Client: My target is an HD domain-containing protein from Paracholeplasma: MINQIETFLIRQFEDDSHRLKHIYGVRSVAVELAQIHHANVYEVEVASLLHDVMKNASYEAQLDMIKDPVVIDYFKDVPVAYHAAAGYYYAKDNLGITNPTILEAIFYHMWGKIDMSLETMIVCVSDFCEPNRIYPKAKEIYKLAKVDIELAFIEAIGSTIDYLRKHGVEPFKDQLKIYEYYTKKKGLV

My starting minibinder is: MSLLDAIDRAVRRARTAEEISRLYNLLDGALDRVMDDRGEDFDLPAYYRLMRRIREKHARFRR

A model of the two together, with the target as the first chain:
Amino acid sequence: MINQIETFLIRQFEDDSHRLKHIYGVRSVAVELAQIHHANVYEVEVASLLHDVMKNASYEAQLDMIKDPVVIDYFKDVPVAYHAAAGYYYAKDNLGITNPTILEAIFYHMWGKIDMSLETMIVCVSDFCEPNRIYPKAKEIYKLAKVDIELAFIEAIGSTIDYLRKHGVEPFKDQLKIYEYYTKKKGLV
Amino acid sequence: MSLLDAIDRAVRRARTAEEISRLYNLLDGALDRVMDDRGEDFDLPAYYRLMRRIREKHARFRR
């Protein structure tokens, strides 16, 4: 399966080396963090390789892949999330992936979900801190992730919330709910 | 003229779902590059406003 995914990604992103570098950066960090935290390495490797599979697809192709009008309507005010939803349906319907952990990590890779798997959390954090993210907070979170994955996730989503608000954008409701949930669970509020 | 201003003009001129779909990808790609370094000034409110216009116009063509 992984060789087939890599072959597809190389063709899909042959004219976008920046995206391909990001995808392989996420895979590299996710595998490392899965080894450190005793998560399923195969699941994070597949999910990280596929998390952006629909990223450069046209908007129409993303909507056609999702098909479900409930999902489309849910993300109508945050269309940046459509690639994650489309990636989920691509993995399920076109690649025949039935592993629920892999599918969860693809769908929720941008900001997680309440009571997510360890593998989903690892993919979220890896997407934030992979080596091509050059700002200092990403490097700080990478170091933290090797010690405390849940705190790294909290810091990553909190940093994104702060960035959006600093630049005049209110974060999507799910980002706020997930951040609040995990900060309370960790005892930080 | 900024990239977002150029995209805004192109959205107003677009006559097909395919044209709008390509403009979505250009706009989304601009955000992606900002996310790598966060040190670049980027007009996020304009980005979200344009994404809304793209979604609305695309829906009209798809009907």

How does it sit?

Consultant: Its second and third helices face the target. Binder Asp28, Asp32 and Asp36 meet positive charges, binder Tyr24 rests against target Tyr59, and Arg38, in the connecting loop, lies among target aromatic rings. Every structure and outcome here is a computed prediction, not a laboratory measurement.

Client: Binder loop residue Glu40 has no steady partner, while Arg62 pairs with target Asp64. Do p.Glu40Asp and p.Arg62Pro make the association less stable?

Consultant: No, it is predicted to become more stable, and both carry forward. Pro62 gives up its salt bridge, but Asp40 gains one with target Lys166. The shorter acid may place its charge better, though neither mutation is tested alone.

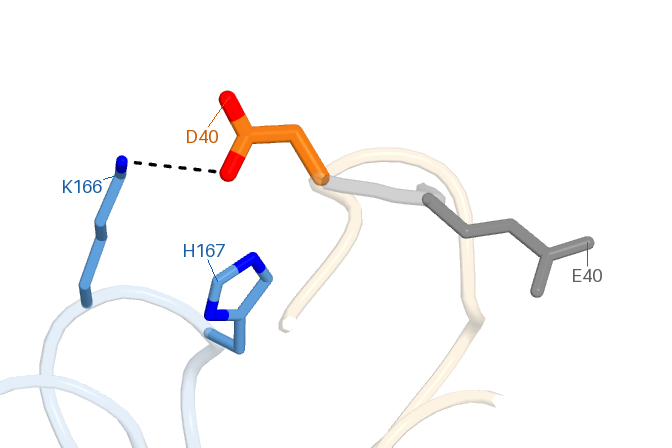
Binder p.Glu40Asp, old side chain gray and new orange, beside target Lys166 and His167 in blue. These views use one predicted model apiece and draw its polar contacts as dashes; the discussion ignores those that don't recur across predictions.

Client: Are p.Asp32Ala, p.Asp36Leu and p.Tyr47Lys likely to strengthen binding? Asp32 pairs with target Arg19 and Lys55, Asp36 with target Arg133, and Tyr47 touches target Val80.

Consultant: No, predicted binding is far weaker than for the best design so far, with no reliable pose. Removing two acids and adding a lysine probably suits this positive surface poorly.

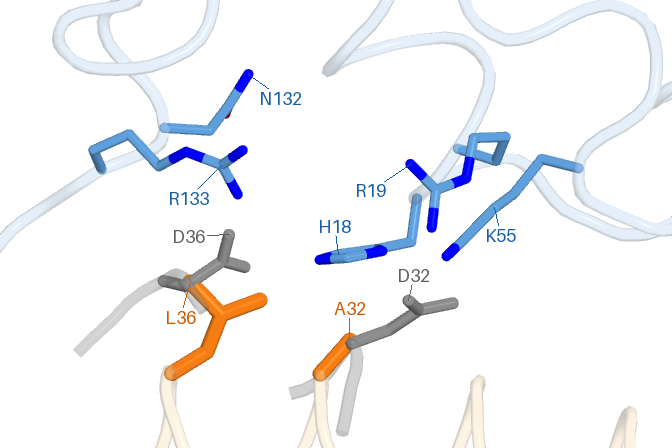
Binder p.Asp36Leu and p.Asp32Ala, overlaid on the earlier pose near target Arg19, Lys55 and Arg133.

Client: Consider p.Tyr24Gln, p.Asp37Gly and p.Arg63Ala. Tyr24 lies against target Tyr59 and Gln62, Asp37 touches target Ile134, and Arg63 now pairs with target Asp64. Is binding raised, lowered or preserved?

Consultant: Sharply lowered in the prediction, with no dependable placement. Losing the aromatic ring may matter, but so may the lost charge or a flexible glycine in the helix.

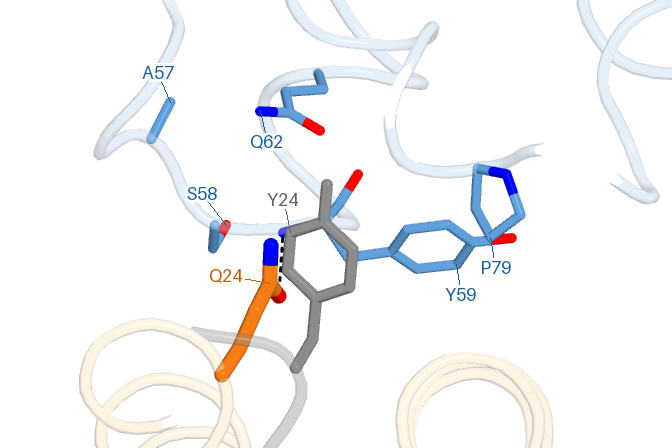
Binder p.Tyr24Gln near target Tyr59, Gln62 and Pro79.

Client: Are p.Asp8Ser, p.Asp37Ser and p.Leu44Ile an upgrade? Asp8, in the first helix, lacks steady contacts, Asp37 touches target Ile134, and Leu44 meets target Tyr163, Leu164, His167 and Val169.

Consultant: Yes, a predicted upgrade, and all three are kept. Ser37 still touches target Ile134, and Ile44 retains that largely hydrophobic patch except for Leu164. These similar contacts don't explain the gain.

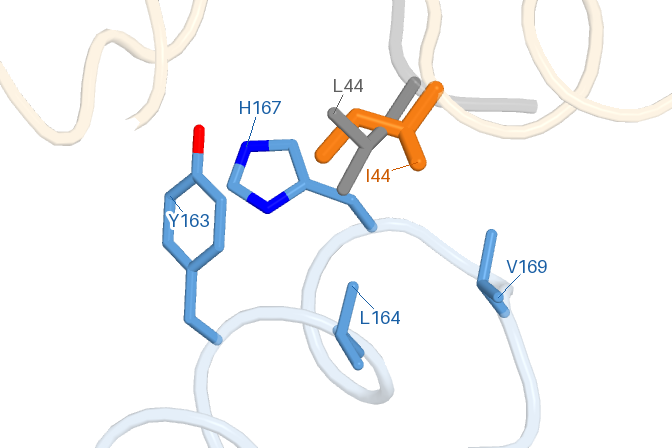
Binder p.Leu44Ile with target Tyr163, Leu164, His167 and Val169.

Client: What do p.Asp36Val and p.Phe61Leu do to affinity? Asp36 bonds with target His18, Arg133 and the Ile134 backbone; loop residue Phe61 has no lasting target contact.

Consultant: They lower predicted affinity. Val36 only grazes target Arg133 and Tyr135, and binder Ser37 loses target Ile134. The missing polar bonds plausibly cost something in this setting.

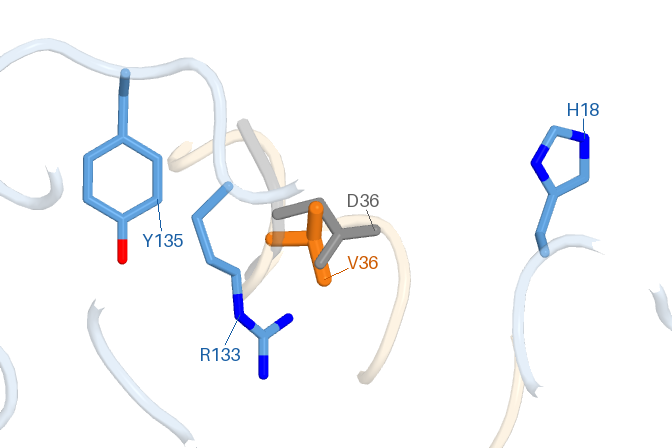
Binder p.Asp36Val near target His18, Arg133 and Tyr135.

Client: Would p.Ala17Ser with p.Asp36Val make the binder better? Ala17, in the second helix, brushes target Glu60, and Asp36 has those same polar bonds.

Consultant: Probably not; the prediction looks far worse. Ser17 hydrogen-bonds to target Glu60, but Val36 makes only glancing contacts. Binder Arg38 and His58 also lose packing against target Phe128 and Glu60 respectively, suggesting a wider loosening.

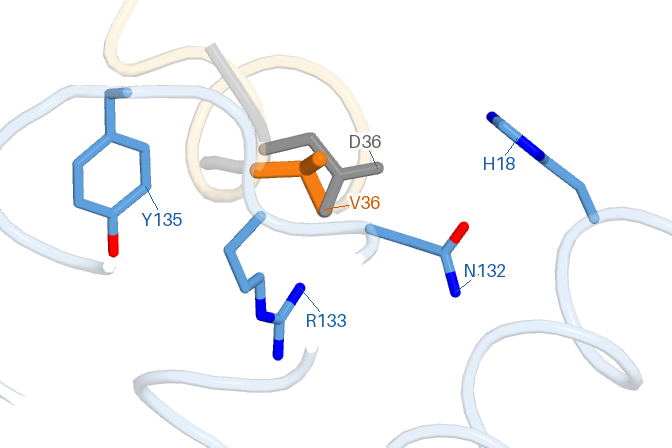
Binder p.Asp36Val with target His18, Asn132, Arg133 and Tyr135.

Client: Do p.Glu18Ser, p.Tyr24Asn and p.Arg63Phe destabilize the association? Glu18 skims target Glu60, Tyr24 engages target Tyr59, Gln62 and Pro79, and Arg63 pairs with target Asp64.

Consultant: Yes, the modelled association is much less stable and its geometry uncertain. Binder Tyr24 and Arg63 again disappear together, so their contributions can't be separated.

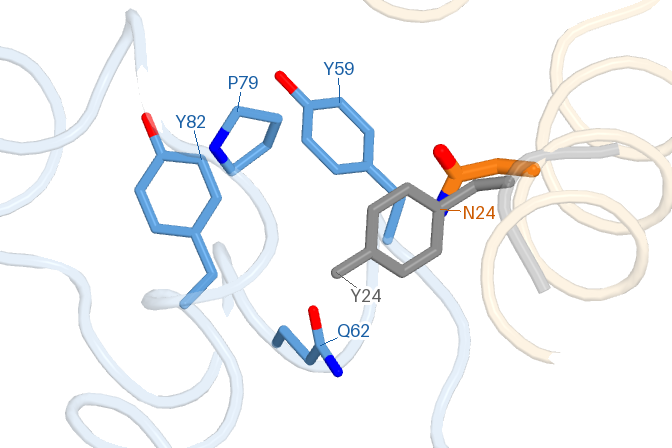
Binder p.Tyr24Asn near target Tyr59, Gln62, Pro79 and Tyr82.

Client: Should p.Val34Ile, p.Arg38Asp and p.Arg63Gln strengthen binding? Val34 grazes target Tyr163, and Arg63 pairs with target Asp64. Arg38 lies against target Phe128, Tyr135 and Tyr163, hydrogen-bonding to Ser159 and Thr160.

Consultant: No, they are expected to weaken it greatly, and no convincing pose emerges. Arginine offers a long chain and a flat, positive tip that suit aromatic rings; short, negative aspartate probably cannot substitute.

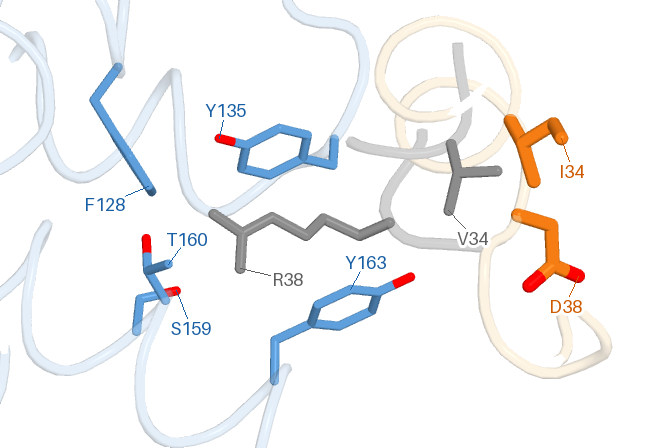
Binder p.Arg38Asp and p.Val34Ile, overlaid on the earlier pose near target Phe128, Tyr135 and Tyr163.

Client: Take p.Arg33Ile, p.Ile44Ala and p.Tyr47Glu. Arg33 has no steady partner, Ile44 meets target Tyr163, His167 and Val169, and Tyr47 touches target Val80. Does binding rise, fall or hold?

Consultant: Predicted binding falls steeply, leaving the placement unresolved. Small alanine and charged glutamate likely strip hydrophobic contact from the third helix.

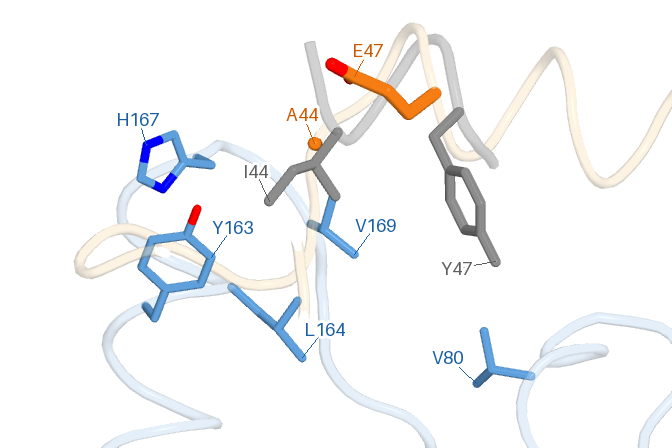
Binder p.Ile44Ala and p.Tyr47Glu, overlaid on the earlier pose near target Val80, Tyr163 and Val169.

Client: Is the mutant with p.Ala17Tyr and p.Met51Trp an upgrade? Ala17 brushes target Glu60, and Met51 rests on target Pro79.

Consultant: No, a large predicted downgrade. Tyr17 leans on target Glu60, and Trp51 on target Lys76 and Pro79, but binder Tyr24 and Asn25 lose their bonds to target Gln62 and Ala57. The bulky rings may prop the second helix away.

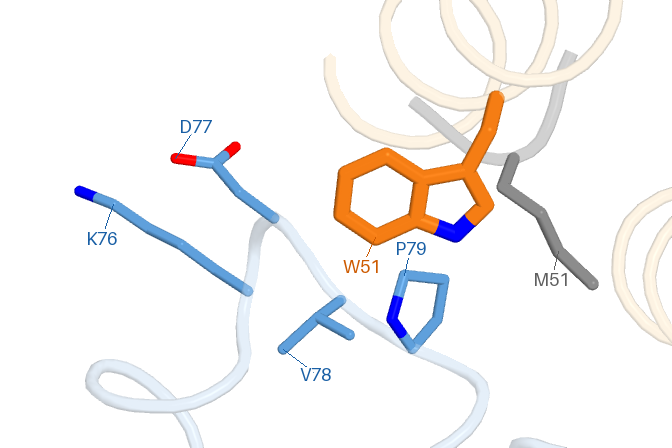
Binder p.Met51Trp near target Lys76, Asp77, Val78 and Pro79.

Client: How do p.Ala17Ser, p.Leu31Phe and p.Asp36Val affect affinity? Ala17 and Leu31 lightly touch target Glu60 and Val80 respectively; Asp36 bonds with target His18, Arg133 and Ile134.

Consultant: They raise predicted affinity, making this the best design so far. Ser17 hydrogen-bonds to target Glu60, while Phe31 and Val36 only skim the target. Binder Asp32 loses its salt bridge to target Lys55, and binder Tyr47 loses target Val80.

The same mutant without Phe31 fares far worse, so p.Leu31Phe makes the difference in this combination. The contacts don't show why; perhaps the ring adjusts the binder's internal packing.

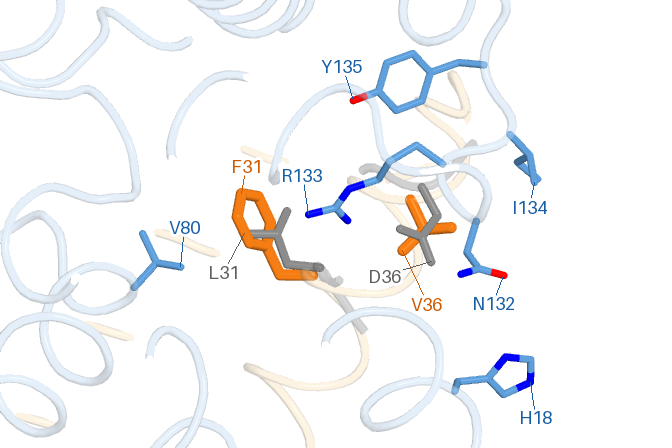
Binder p.Asp36Val and p.Leu31Phe with target His18, Val80, Arg133 and Ile134.

Client: Would p.Asp32Leu, p.Met35Leu and p.Gly39Lys improve the binder? Asp32 pairs with target Arg19 and touches Lys55, while Met35 and the Gly39 backbone engage target Tyr163.

Consultant: Probably not; it looks far worse, with no trustworthy predicted pose. Leucine cannot keep the salt bridge, and replacing glycine may strain the loop.

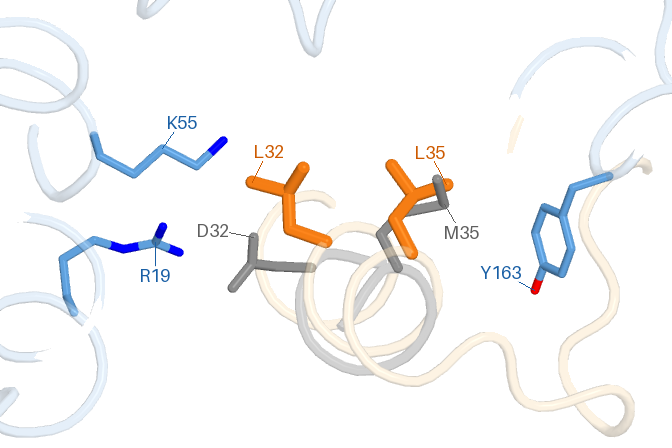
Binder p.Asp32Leu and p.Met35Leu near target Arg19, Lys55 and Tyr163.

Client: Do p.Ile20Val and p.Phe61Leu make the association less stable? Neither original residue contacts the target consistently.

Consultant: Yes, computed stability drops greatly, and the binder finds no clear position. Target contacts offer no explanation; two smaller side chains might weaken the binder's own packing.

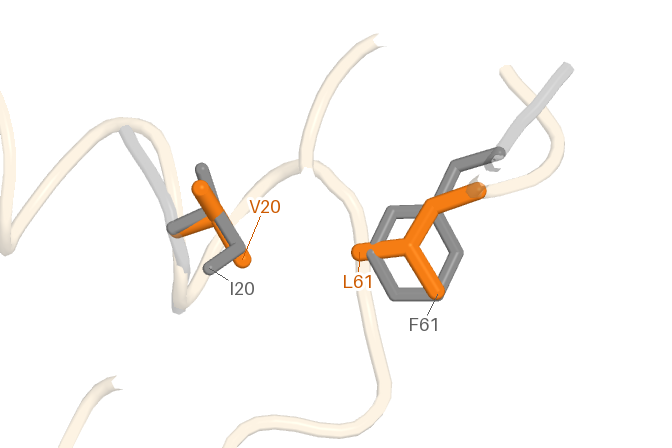
Binder p.Ile20Val and p.Phe61Leu overlaid on the earlier pose, with no target residue close enough to draw.

Client: Are p.Glu18Ala and p.Phe61Leu likely to strengthen binding? Glu18 grazes target Glu60, and Phe61 has no steady partner.

Consultant: No, they are predicted to be about neutral and aren't kept. Neither new residue holds a target contact, though binder Pro45 gains target His167. Leu61 seems tolerable here, which casts suspicion on p.Ile20Val, alone or in combination, in the previous mutant.

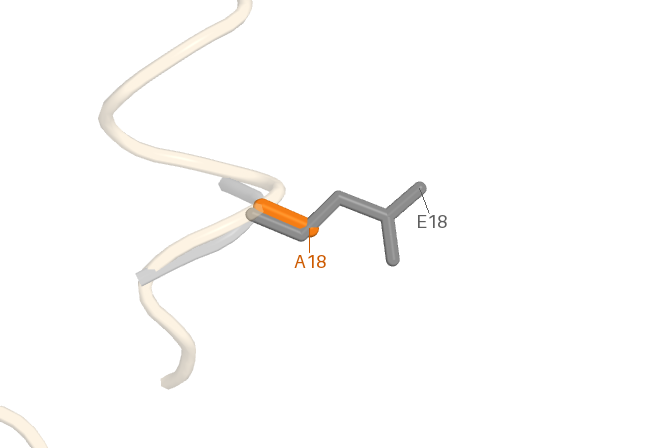
Binder p.Glu18Ala, with no target residue close enough to draw.

Client: Consider p.Arg52Glu, p.Arg55Phe and p.Arg63Gln. Arg52 lacks a regular partner, Arg55 engages target Lys76 and Asp77, and Arg63 pairs with target Asp64. Is binding raised, lowered or preserved?

Consultant: Greatly lowered, the prediction says, with no settled arrangement. Losing the charges that pair with two target aspartates is a plausible cause.

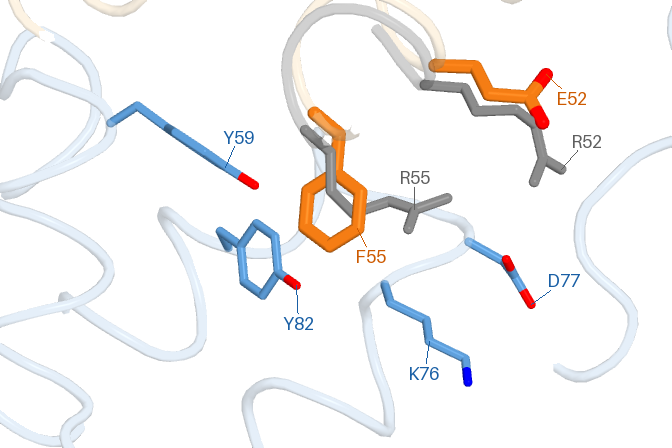
Binder p.Arg55Phe and p.Arg52Glu near target Tyr59, Lys76, Asp77 and Tyr82.

Client: Are p.Arg38Asn and p.Asp40Glu an upgrade? Arg38 occupies the target's aromatic cluster, and Asp40 bonds with target Lys166 and His167.

Consultant: No, a severe predicted downgrade, without a credible pose. Asparagine probably lacks the reach and charge this site favors, though restoring Glu40 may contribute.

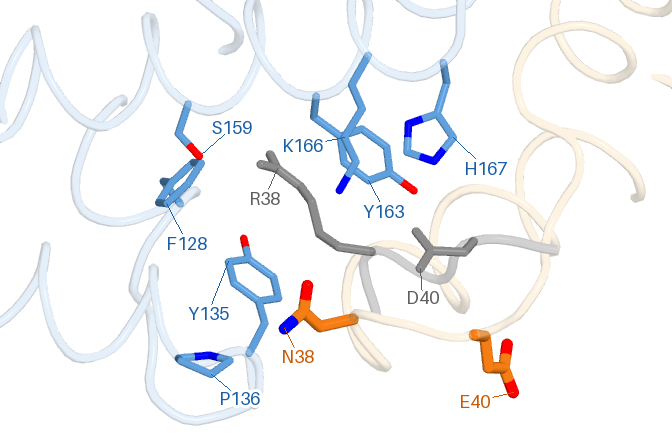
Binder p.Arg38Asn and p.Asp40Glu near target Phe128, Tyr135, Tyr163 and Lys166.

Client: What do p.Ser17Pro, p.Arg38Val and p.His58Trp do to affinity? Ser17 bonds to target Glu60, Arg38 sits in that aromatic cluster, and His58 meets target Tyr59 and Glu60.

Consultant: Expected affinity falls sharply, and the pose is unreliable. Valine cannot reproduce arginine's side-chain hydrogen bonds, but proline in a helix or the bulkier tryptophan could also hurt.

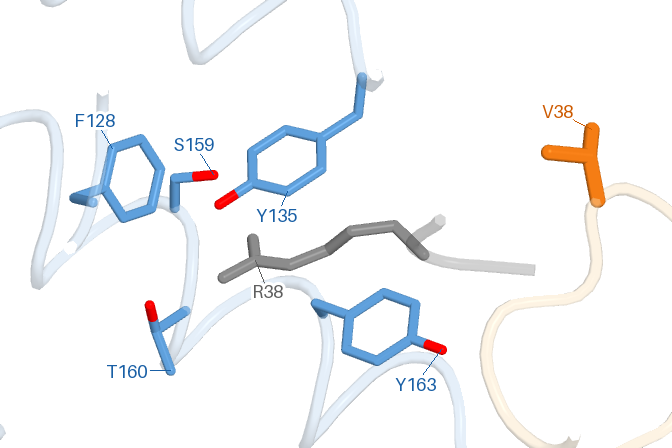
Binder p.Arg38Val, overlaid on the earlier pose near target Phe128, Tyr135 and Tyr163.

Client: Which design is best overall?

Consultant: The one carrying p.Asp8Ser, p.Ala17Ser, p.Leu31Phe, p.Asp36Val, p.Asp37Ser, p.Glu40Asp, p.Leu44Ile and p.Arg62Pro. It is predicted to be far better than the start, with a confidently modelled interface: MSLLDAISRAVRRARTSEEISRLYNLLDGAFDRVMVSRGDDFDIPAYYRLMRRIREKHARFPR

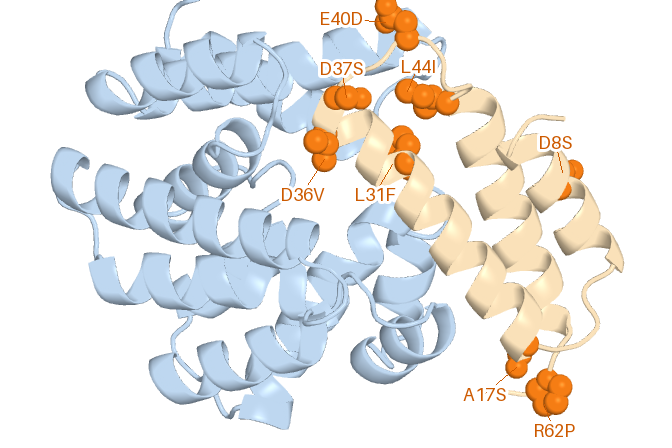
The final complex, with the target pale blue, the binder pale orange and changed side chains as orange spheres.

Client: What does this target want from a binder?

Consultant: The predictions favor a loop with arginine at 38 for the target's aromatic cluster and aspartate at 40 for target Lys166. On the second helix, they favor tyrosine at 24 and acids at 28 and 32, facing target Lys55 and Arg19. Further along, they favor a sizeable hydrophobic side chain at 44 and arginines at 55 and 63 for target Asp77 and Asp64. Most of this is inferred from grouped mutations.

They argue against shortening binder Arg38, removing several salt bridges at once, or adding bulky rings at 17 and 51 together. Valine at 36 comes out ahead only alongside Phe31 and Ser17, and even residues without steady target contacts, such as binder Ile20, may be risky to trim.